Student: The target is an ArsR/SmtB family transcription factor from Actinomycetes.

Target sequence: MSDSNRLHLLLLLAEGSRSVRELTELSGMSQTLVSHHLTPLREQGLVTVTPRGRSNVYALCCEALAGPVRLLATLAALTPEGADACCADRSA

Starting nanobody sequence: EVQLVESGGGLVQPGGSLRLSCTASGMSGRATIMGWYRQAPGNQRELAATITPFGAPKYADSVKGRFTISRDKNTVYLQMNSLKPEDTAVYYCHLKLFLRPGYTEDYWGQGTQVTVSS

The two are predicted to dock like this:
Amino acid sequence: MSDSNRLHLLLLLAEGSRSVRELTELSGMSQTLVSHHLTPLREQGLVTVTPRGRSNVYALCCEALAGPVRLLATLAALTPEGADACCADRSA
Amino acid sequence: EVQLVESGGGLVQPGGSLRLSCTASGMSGRATIMGWYRQAPGNQRELAATITPFGAPKYADSVKGRFTISRDKNTVYLQMNSLKPEDTAVYYCHLKLFLRPGYTEDYWGQGTQVTVSS
Repeated sequence: MSDSNRLHLLLLLAEGSRSVRELTELSGMSQTLVSHHLTPLREQGLVTVTPRGRSNVYALCCEALAGPVRLLATLAALTPEGADACCADRSA
Repeated sequence: EVQLVESGGGLVQPGGSLRLSCTASGMSGRATIMGWYRQAPGNQRELAATITPFGAPKYADSVKGRFTISRDKNTVYLQMNSLKPEDTAVYYCHLKLFLRPGYTEDYWGQGTQVTVSS
């Protein structure tokens, strides 16, 4: 799911700022796919980008977002904690 | 500090299976890539498999389809099937710790011998 990929990137950024290269390594996505997902996050004001040498470093817009991002990842079962506690979908 | 505890090596016949495990501690919540490298006598240490925090694996061509890496939190497993004499090596657990942009540290286990011989 493309939404879970975008949430994975947010979760990585909740743990600290990252270059695009580091996001590519840590996510396992292609750099093109990482950039694809970062663009709307930047446009929506959820992440910031800062040039650092030959790299761009991404971070959550503010540290106050780190908690909500981790909560959302837990509820979506994207962390080991979330896999144990995720609410069941009652679509049956 | 970061510690890596490995287990699971040994002697097997060709075509056999082994499962390696490695448990990491001391990362202080930092993101890690974990994996296994191997070193045969007279050779340089080479990648066998890595796995990302969300479970995306990467394999050396020589082990694709025979080895499976998996991860449960800070424990990484390497299931090695259809072992060949060429897989004989010391297998090292590896952890790449991401500290801050552009700063990573590498940690290595002590290594476990895998011997594939009839």

Tutor: Every structure and binding outcome here is a prediction, with no measured affinities behind it.

Student: Numbering each chain sequentially, what does F54N do in the nanobody's CDR2?

Tutor: Predicted binding is reduced, so the starting design remains the incumbent. The binder's Phe54 lies against His8, Leu11 and Leu12 on a target helix. Asn54 hydrogen-bonds to His8 but leaves both leucines, and that polar contact apparently cannot repay the lost hydrophobic ones.

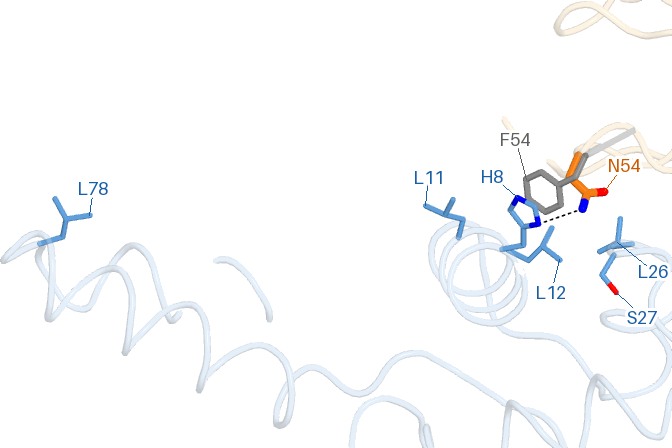
F54N near target His8, Leu11 and Leu12, with the old side chain gray, the new one orange and target residues blue. Throughout, dashed lines are the polar contacts of just the one model drawn; a bond that most other predictions lack is treated as absent in the text.

Student: What about F98L, in CDR3?

Tutor: It ranks far lower and is discarded. The binder's Phe98 rests against Glu22, Glu25 and Leu26 of the target, whereas the leucine variant cannot be placed reliably. Leucine is hydrophobic too, so the site probably needs the breadth of a flat ring.

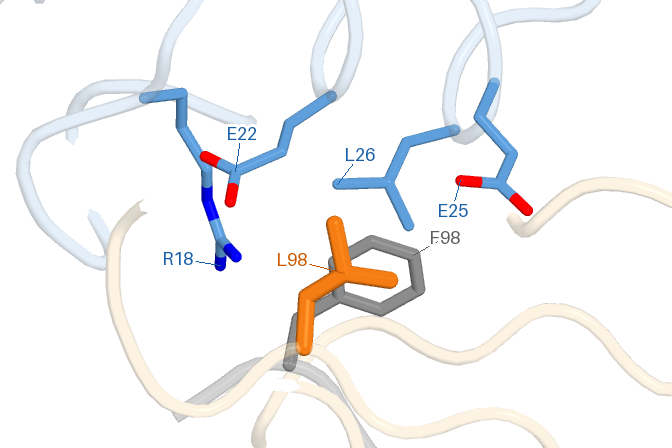
F98L beside target Arg18, Glu22, Glu25 and Leu26.

Student: How does G29S fare in CDR1?

Tutor: Predicted binding is improved, making this the incumbent. Gly29 only grazes the target's Glu15, and Ser29 grazes Glu15 and Arg18. The clearer gains are elsewhere: backbone hydrogen bonds from binder Arg30 to target Glu15 and from binder Phe98 to target Arg18. Replacing a flexible glycine may help the loops settle.

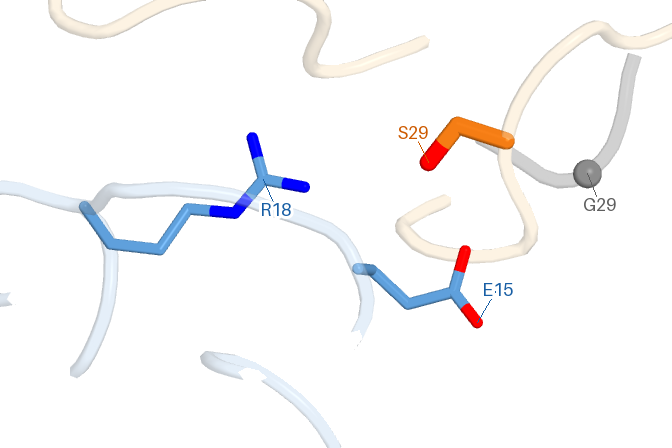
G29S with target Glu15 and Arg18.

Student: The next round combines S29R/K96R/P101A.

Tutor: That combination outperforms the incumbent in silico and replaces it. In CDR1, Arg29 hydrogen-bonds to the backbone of target Glu15, and the binder's Ala31 gains a backbone hydrogen bond to that glutamate. In CDR3, Arg96 keeps the salt bridge that lysine made with target Glu25. Ala101 retains proline's contacts with target Ser17 and Val57, adds Arg18, and hydrogen-bonds through its backbone to Ser17. Unlike proline, alanine has a backbone NH to donate, which may help, but this round cannot divide the credit.

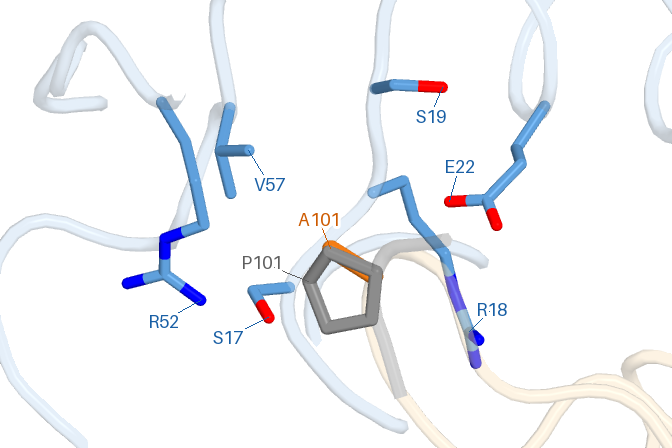
P101A among target Ser17, Arg18 and Val57.

Student: And F54R?

Tutor: Predicted binding is sharply reduced, and the incumbent stays. Arg54 touches target His8 but neither leucine, and a charged group is probably a poor match for that nonpolar patch. CDR1 also changes: Arg30 and Ala31 lose their backbone bonds to target Glu15, and Arg29 approaches the like-charged target Arg70.

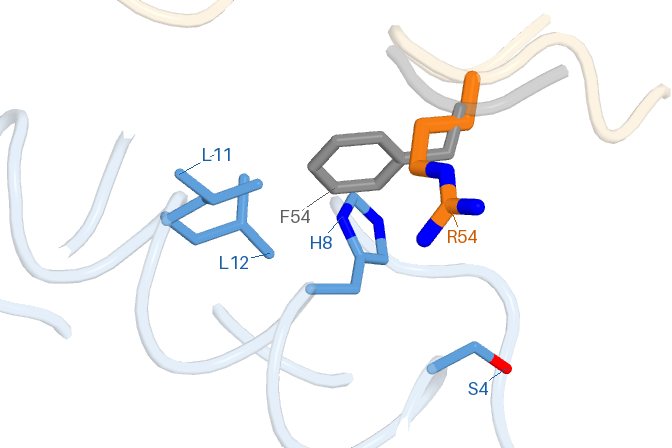
F54R beside target His8, Leu11 and Leu12.

Student: What happens with R30Y/F54P/R100P?

Tutor: It ranks far lower and is dropped, with no trustworthy complex to inspect. In the incumbent, Arg30 bonds through its backbone to target Glu15, Phe54 covers the leucine patch, and CDR3's Arg100 only brushes target Ser17, Arg18 and Glu22. Losing the ring is a plausible cause, but new prolines could also distort the loops.

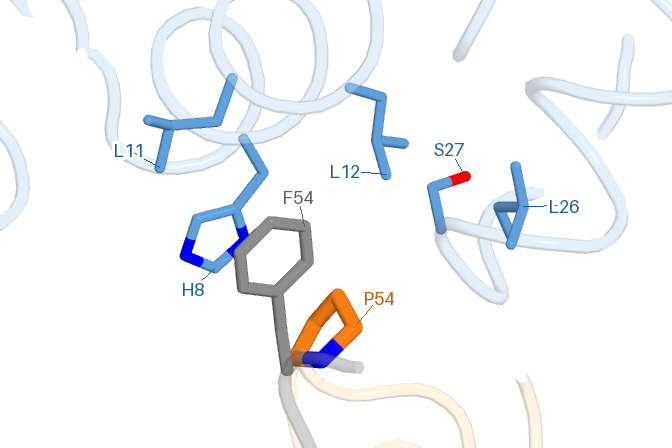
F54P laid onto the earlier design's pose, near target His8, Leu11 and Leu12.

Student: What does R30K do?

Tutor: Predicted binding is essentially unchanged, so the incumbent is kept. Lys30 makes the same backbone hydrogen bond to target Glu15, a contact that needs no particular side chain. Binder Arg29 gains contact with Glu15, while binder Arg96 loses its salt bridge to target Glu25. Either these offset each other or neither matters much.

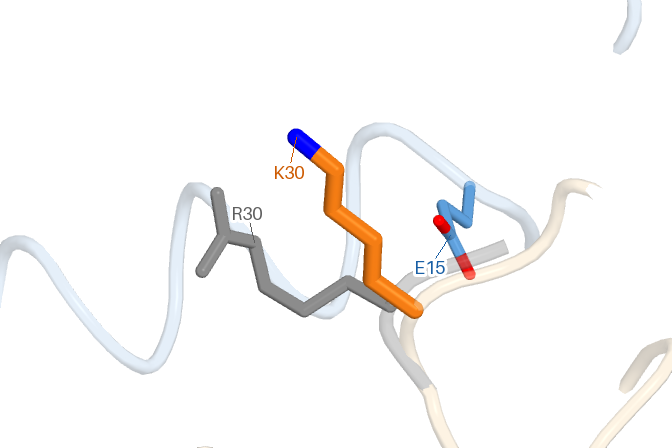
R30K next to target Glu15.

Student: How about R29H/F98N/A101Q?

Tutor: This one underperforms badly in silico and is set aside. Its binding geometry is uncertain, so only the old contacts can guide us: Arg29 at target Glu15, Phe98 against the helix bearing Leu26, and Ala101 close to target Ser17. A small polar residue at 98 is suspect, given how leucine fares, but the other substitutions may contribute.

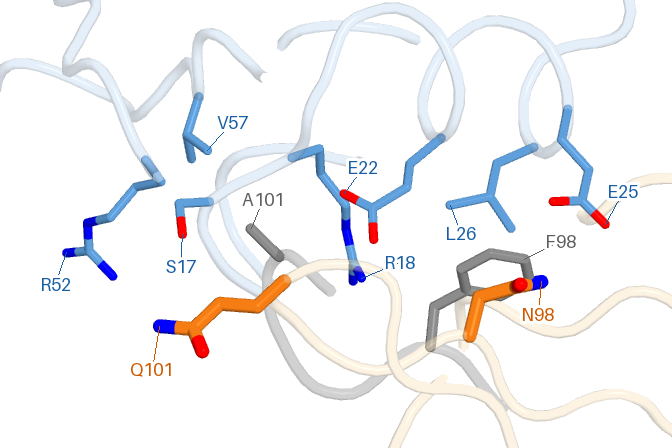
A101Q and F98N with target Ser17, Arg18, Glu22, Glu25, Leu26 and Val57.

Student: What is the result for F54M?

Tutor: It ranks far lower and is not kept. Methionine reaches the same target His8, Leu11 and Leu12 as phenylalanine, so the local contacts do not explain the drop. As with F54R, binder Arg30 and Ala31 lose their bonds to target Glu15, and Arg29 nears target Arg70. A flexible chain may hold the binder less precisely than a rigid ring.

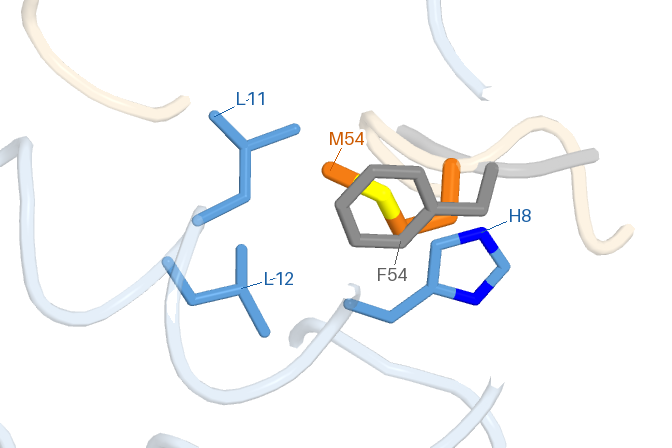
F54M against target His8, Leu11 and Leu12.

Student: And A31P, in CDR1?

Tutor: Predicted binding is improved, and the variant becomes the incumbent. Ala31 touches target Leu26 and bonds through its backbone to Glu15. Pro31 gives up that bond but nestles among Leu12, Glu15, Arg18 and Leu26. Binder Arg29 now forms a salt bridge with Glu15, although it sits near target Arg70, and binder Arg30 loses its backbone bond. The wider contact, the new ion pair and perhaps a stiffer loop seem to outweigh those costs.

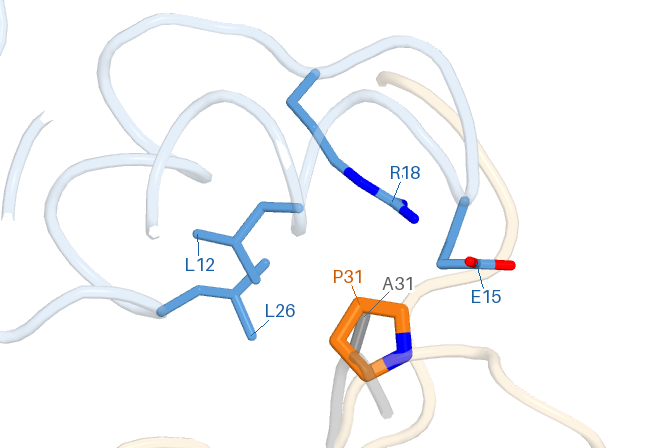
A31P among target Leu12, Glu15, Arg18 and Leu26.

Student: What comes of P31G/F98R/G102D?

Tutor: Predicted binding is greatly reduced, with no dependable placement on the target, and the incumbent holds. The substitutions remove the proline's snug contacts and the ring at 98. They also put an acid in CDR3 where Gly102 makes a backbone bond to the target's acidic Glu22, inviting repulsion. Any of these could be responsible.

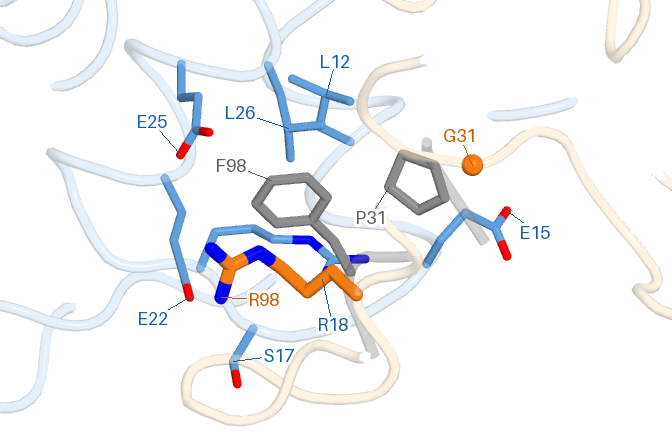
F98R and P31G laid onto the earlier design's pose, with target Leu12, Glu15, Arg18, Glu22, Glu25 and Leu26.

Student: What does the reversal R29S do?

Tutor: It ranks lower, so arginine stays. Arg29 lies against target Glu15 and Arg70 and forms a salt bridge with the glutamate, while Ser29 offers only a hydrogen bond to Glu15. With Pro31 present, the longer, charged side chain appears worth the nearby positive charge.

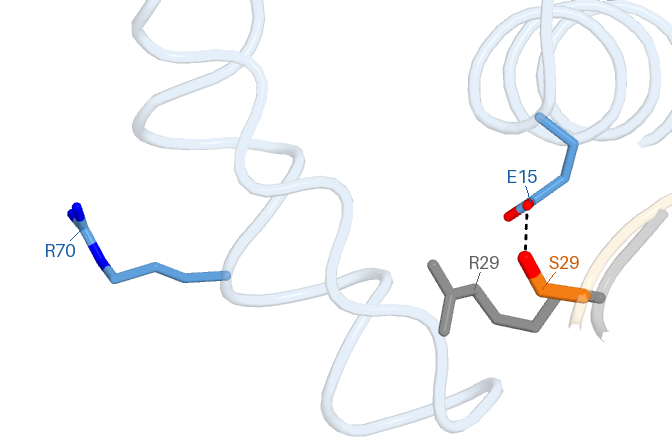
R29S with target Glu15 and Arg70.

Student: How does F54L compare?

Tutor: It underperforms in silico and is not carried forward. Leu54 keeps contact with target His8 but lets go of Leu11 and Leu12. Its shorter, branched side chain seems unable to span the patch, despite being hydrophobic.

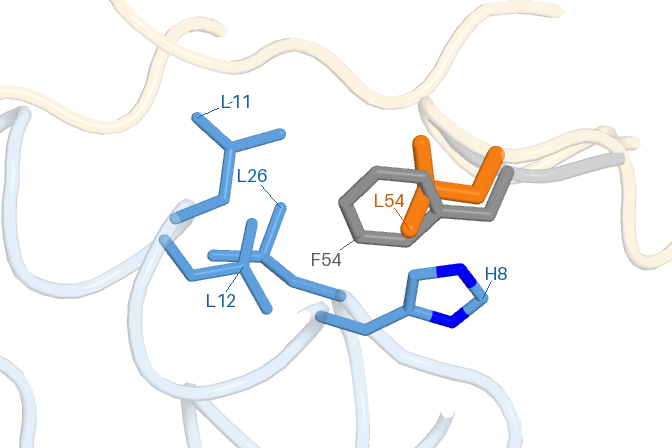
F54L near target His8, Leu11 and Leu12.

Student: And F98Y?

Tutor: The two rank about level, so the incumbent keeps phenylalanine. Tyr98 preserves the backbone bond to target Arg18 and the contacts with Glu22 and Leu26, and it now hydrogen-bonds to Glu25. This supports the idea that the ring is what matters, with the hydroxyl tolerated but bringing no clear gain.

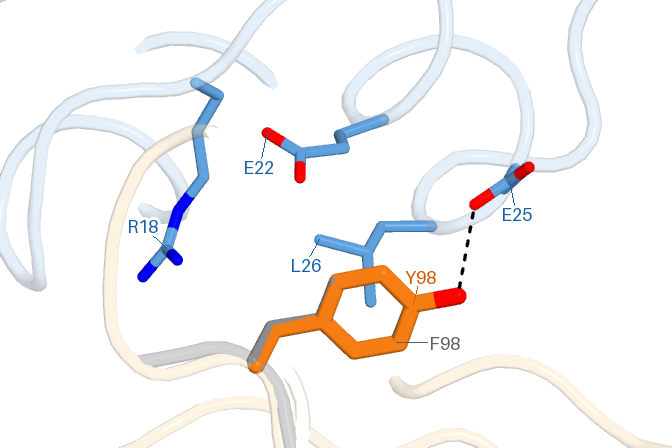
F98Y with target Arg18, Glu22, Glu25 and Leu26.

Student: What about I33L/F98L/L99F?

Tutor: Predicted binding is heavily reduced, leaving the incumbent in place. No credible arrangement of the complex emerges. In the incumbent, CDR1's Ile33 touches target Glu25 and Leu26 alongside Phe98, and CDR3's Leu99 bonds through its backbone to target Arg18. F98L alone has a similar effect in the starting design, so it may suffice here, and a ring at 99 does not rescue this variant.

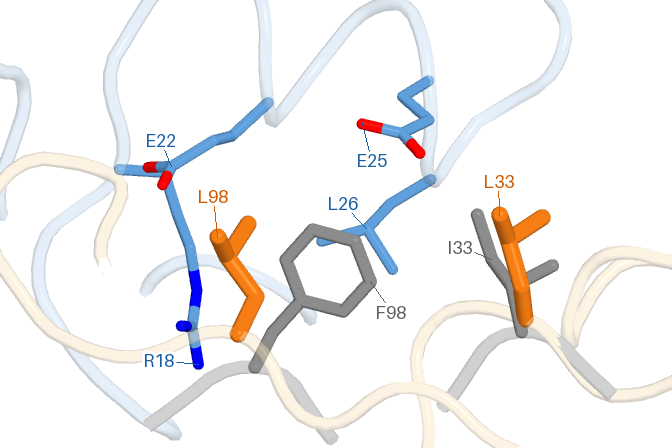
F98L and I33L laid onto the earlier design's pose, beside target Arg18, Glu22, Glu25 and Leu26.

Student: What does F54H do?

Tutor: It ranks far lower and is discarded. His54 touches target His8 and Leu12 but misses Leu11. Its ring is smaller and more polar than phenylalanine's, which probably suits the leucines poorly, though the contacts alone hardly explain so large a drop.

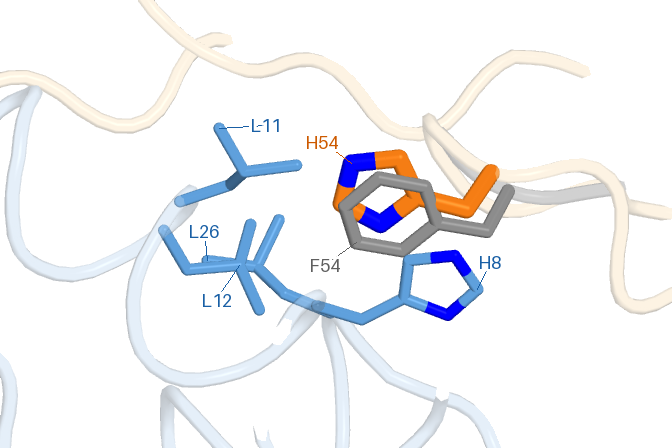
F54H beside target His8, Leu11 and Leu12.

Student: Which design is best overall?

Tutor: The incumbent from the A31P round, carrying G29R/A31P/K96R/P101A relative to the start. It ranks far higher than the starting design, and its interface is modelled with confidence.

Final sequence: EVQLVESGGGLVQPGGSLRLSCTASGMSRRPTIMGWYRQAPGNQRELAATITPFGAPKYADSVKGRFTISRDKNTVYLQMNSLKPEDTAVYYCHLRLFLRAGYTEDYWGQGTQVTVSS

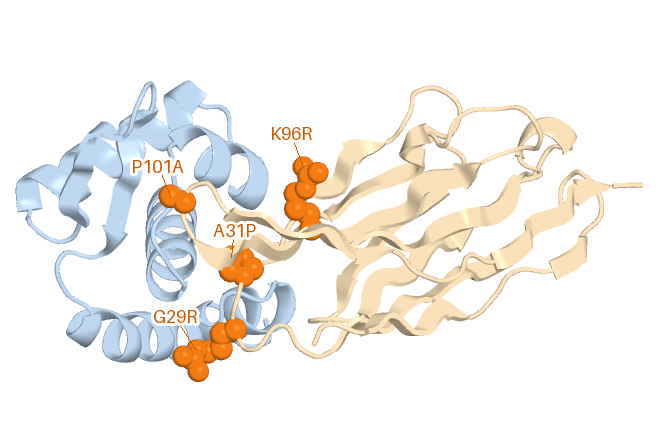
The final complex, with the target pale blue, the binder pale orange and side chains that differ from the start as orange spheres.

Student: So what does this target want from a binder?

Tutor: The predictions favor two aromatic anchors. Binder position 54 wants phenylalanine over target His8, Leu11 and Leu12, since asparagine, arginine, methionine, leucine and histidine all rank lower. Position 98 wants phenylalanine or tyrosine against target Glu22, Glu25 and Leu26. Binder Ile33, Thr52 and Pro53 also surround Leu26, though none is tested alone.

In CDR1, they favor proline at 31, between target Leu12 and Leu26, and arginine at 29, paired with Glu15. Position 30 accepts arginine or lysine. In CDR3, the backbone at 98, 99, 101 and 102 bonds to target Ser17, Arg18 and Glu22, and Arg96 pairs with Glu25. Ala101 and Arg96 belong to the favored design, but their individual value is unresolved.

Above all, the predictions argue against trading either anchor for an aliphatic, charged or small polar side chain, even when it offers a new hydrogen bond or touches the same target residues.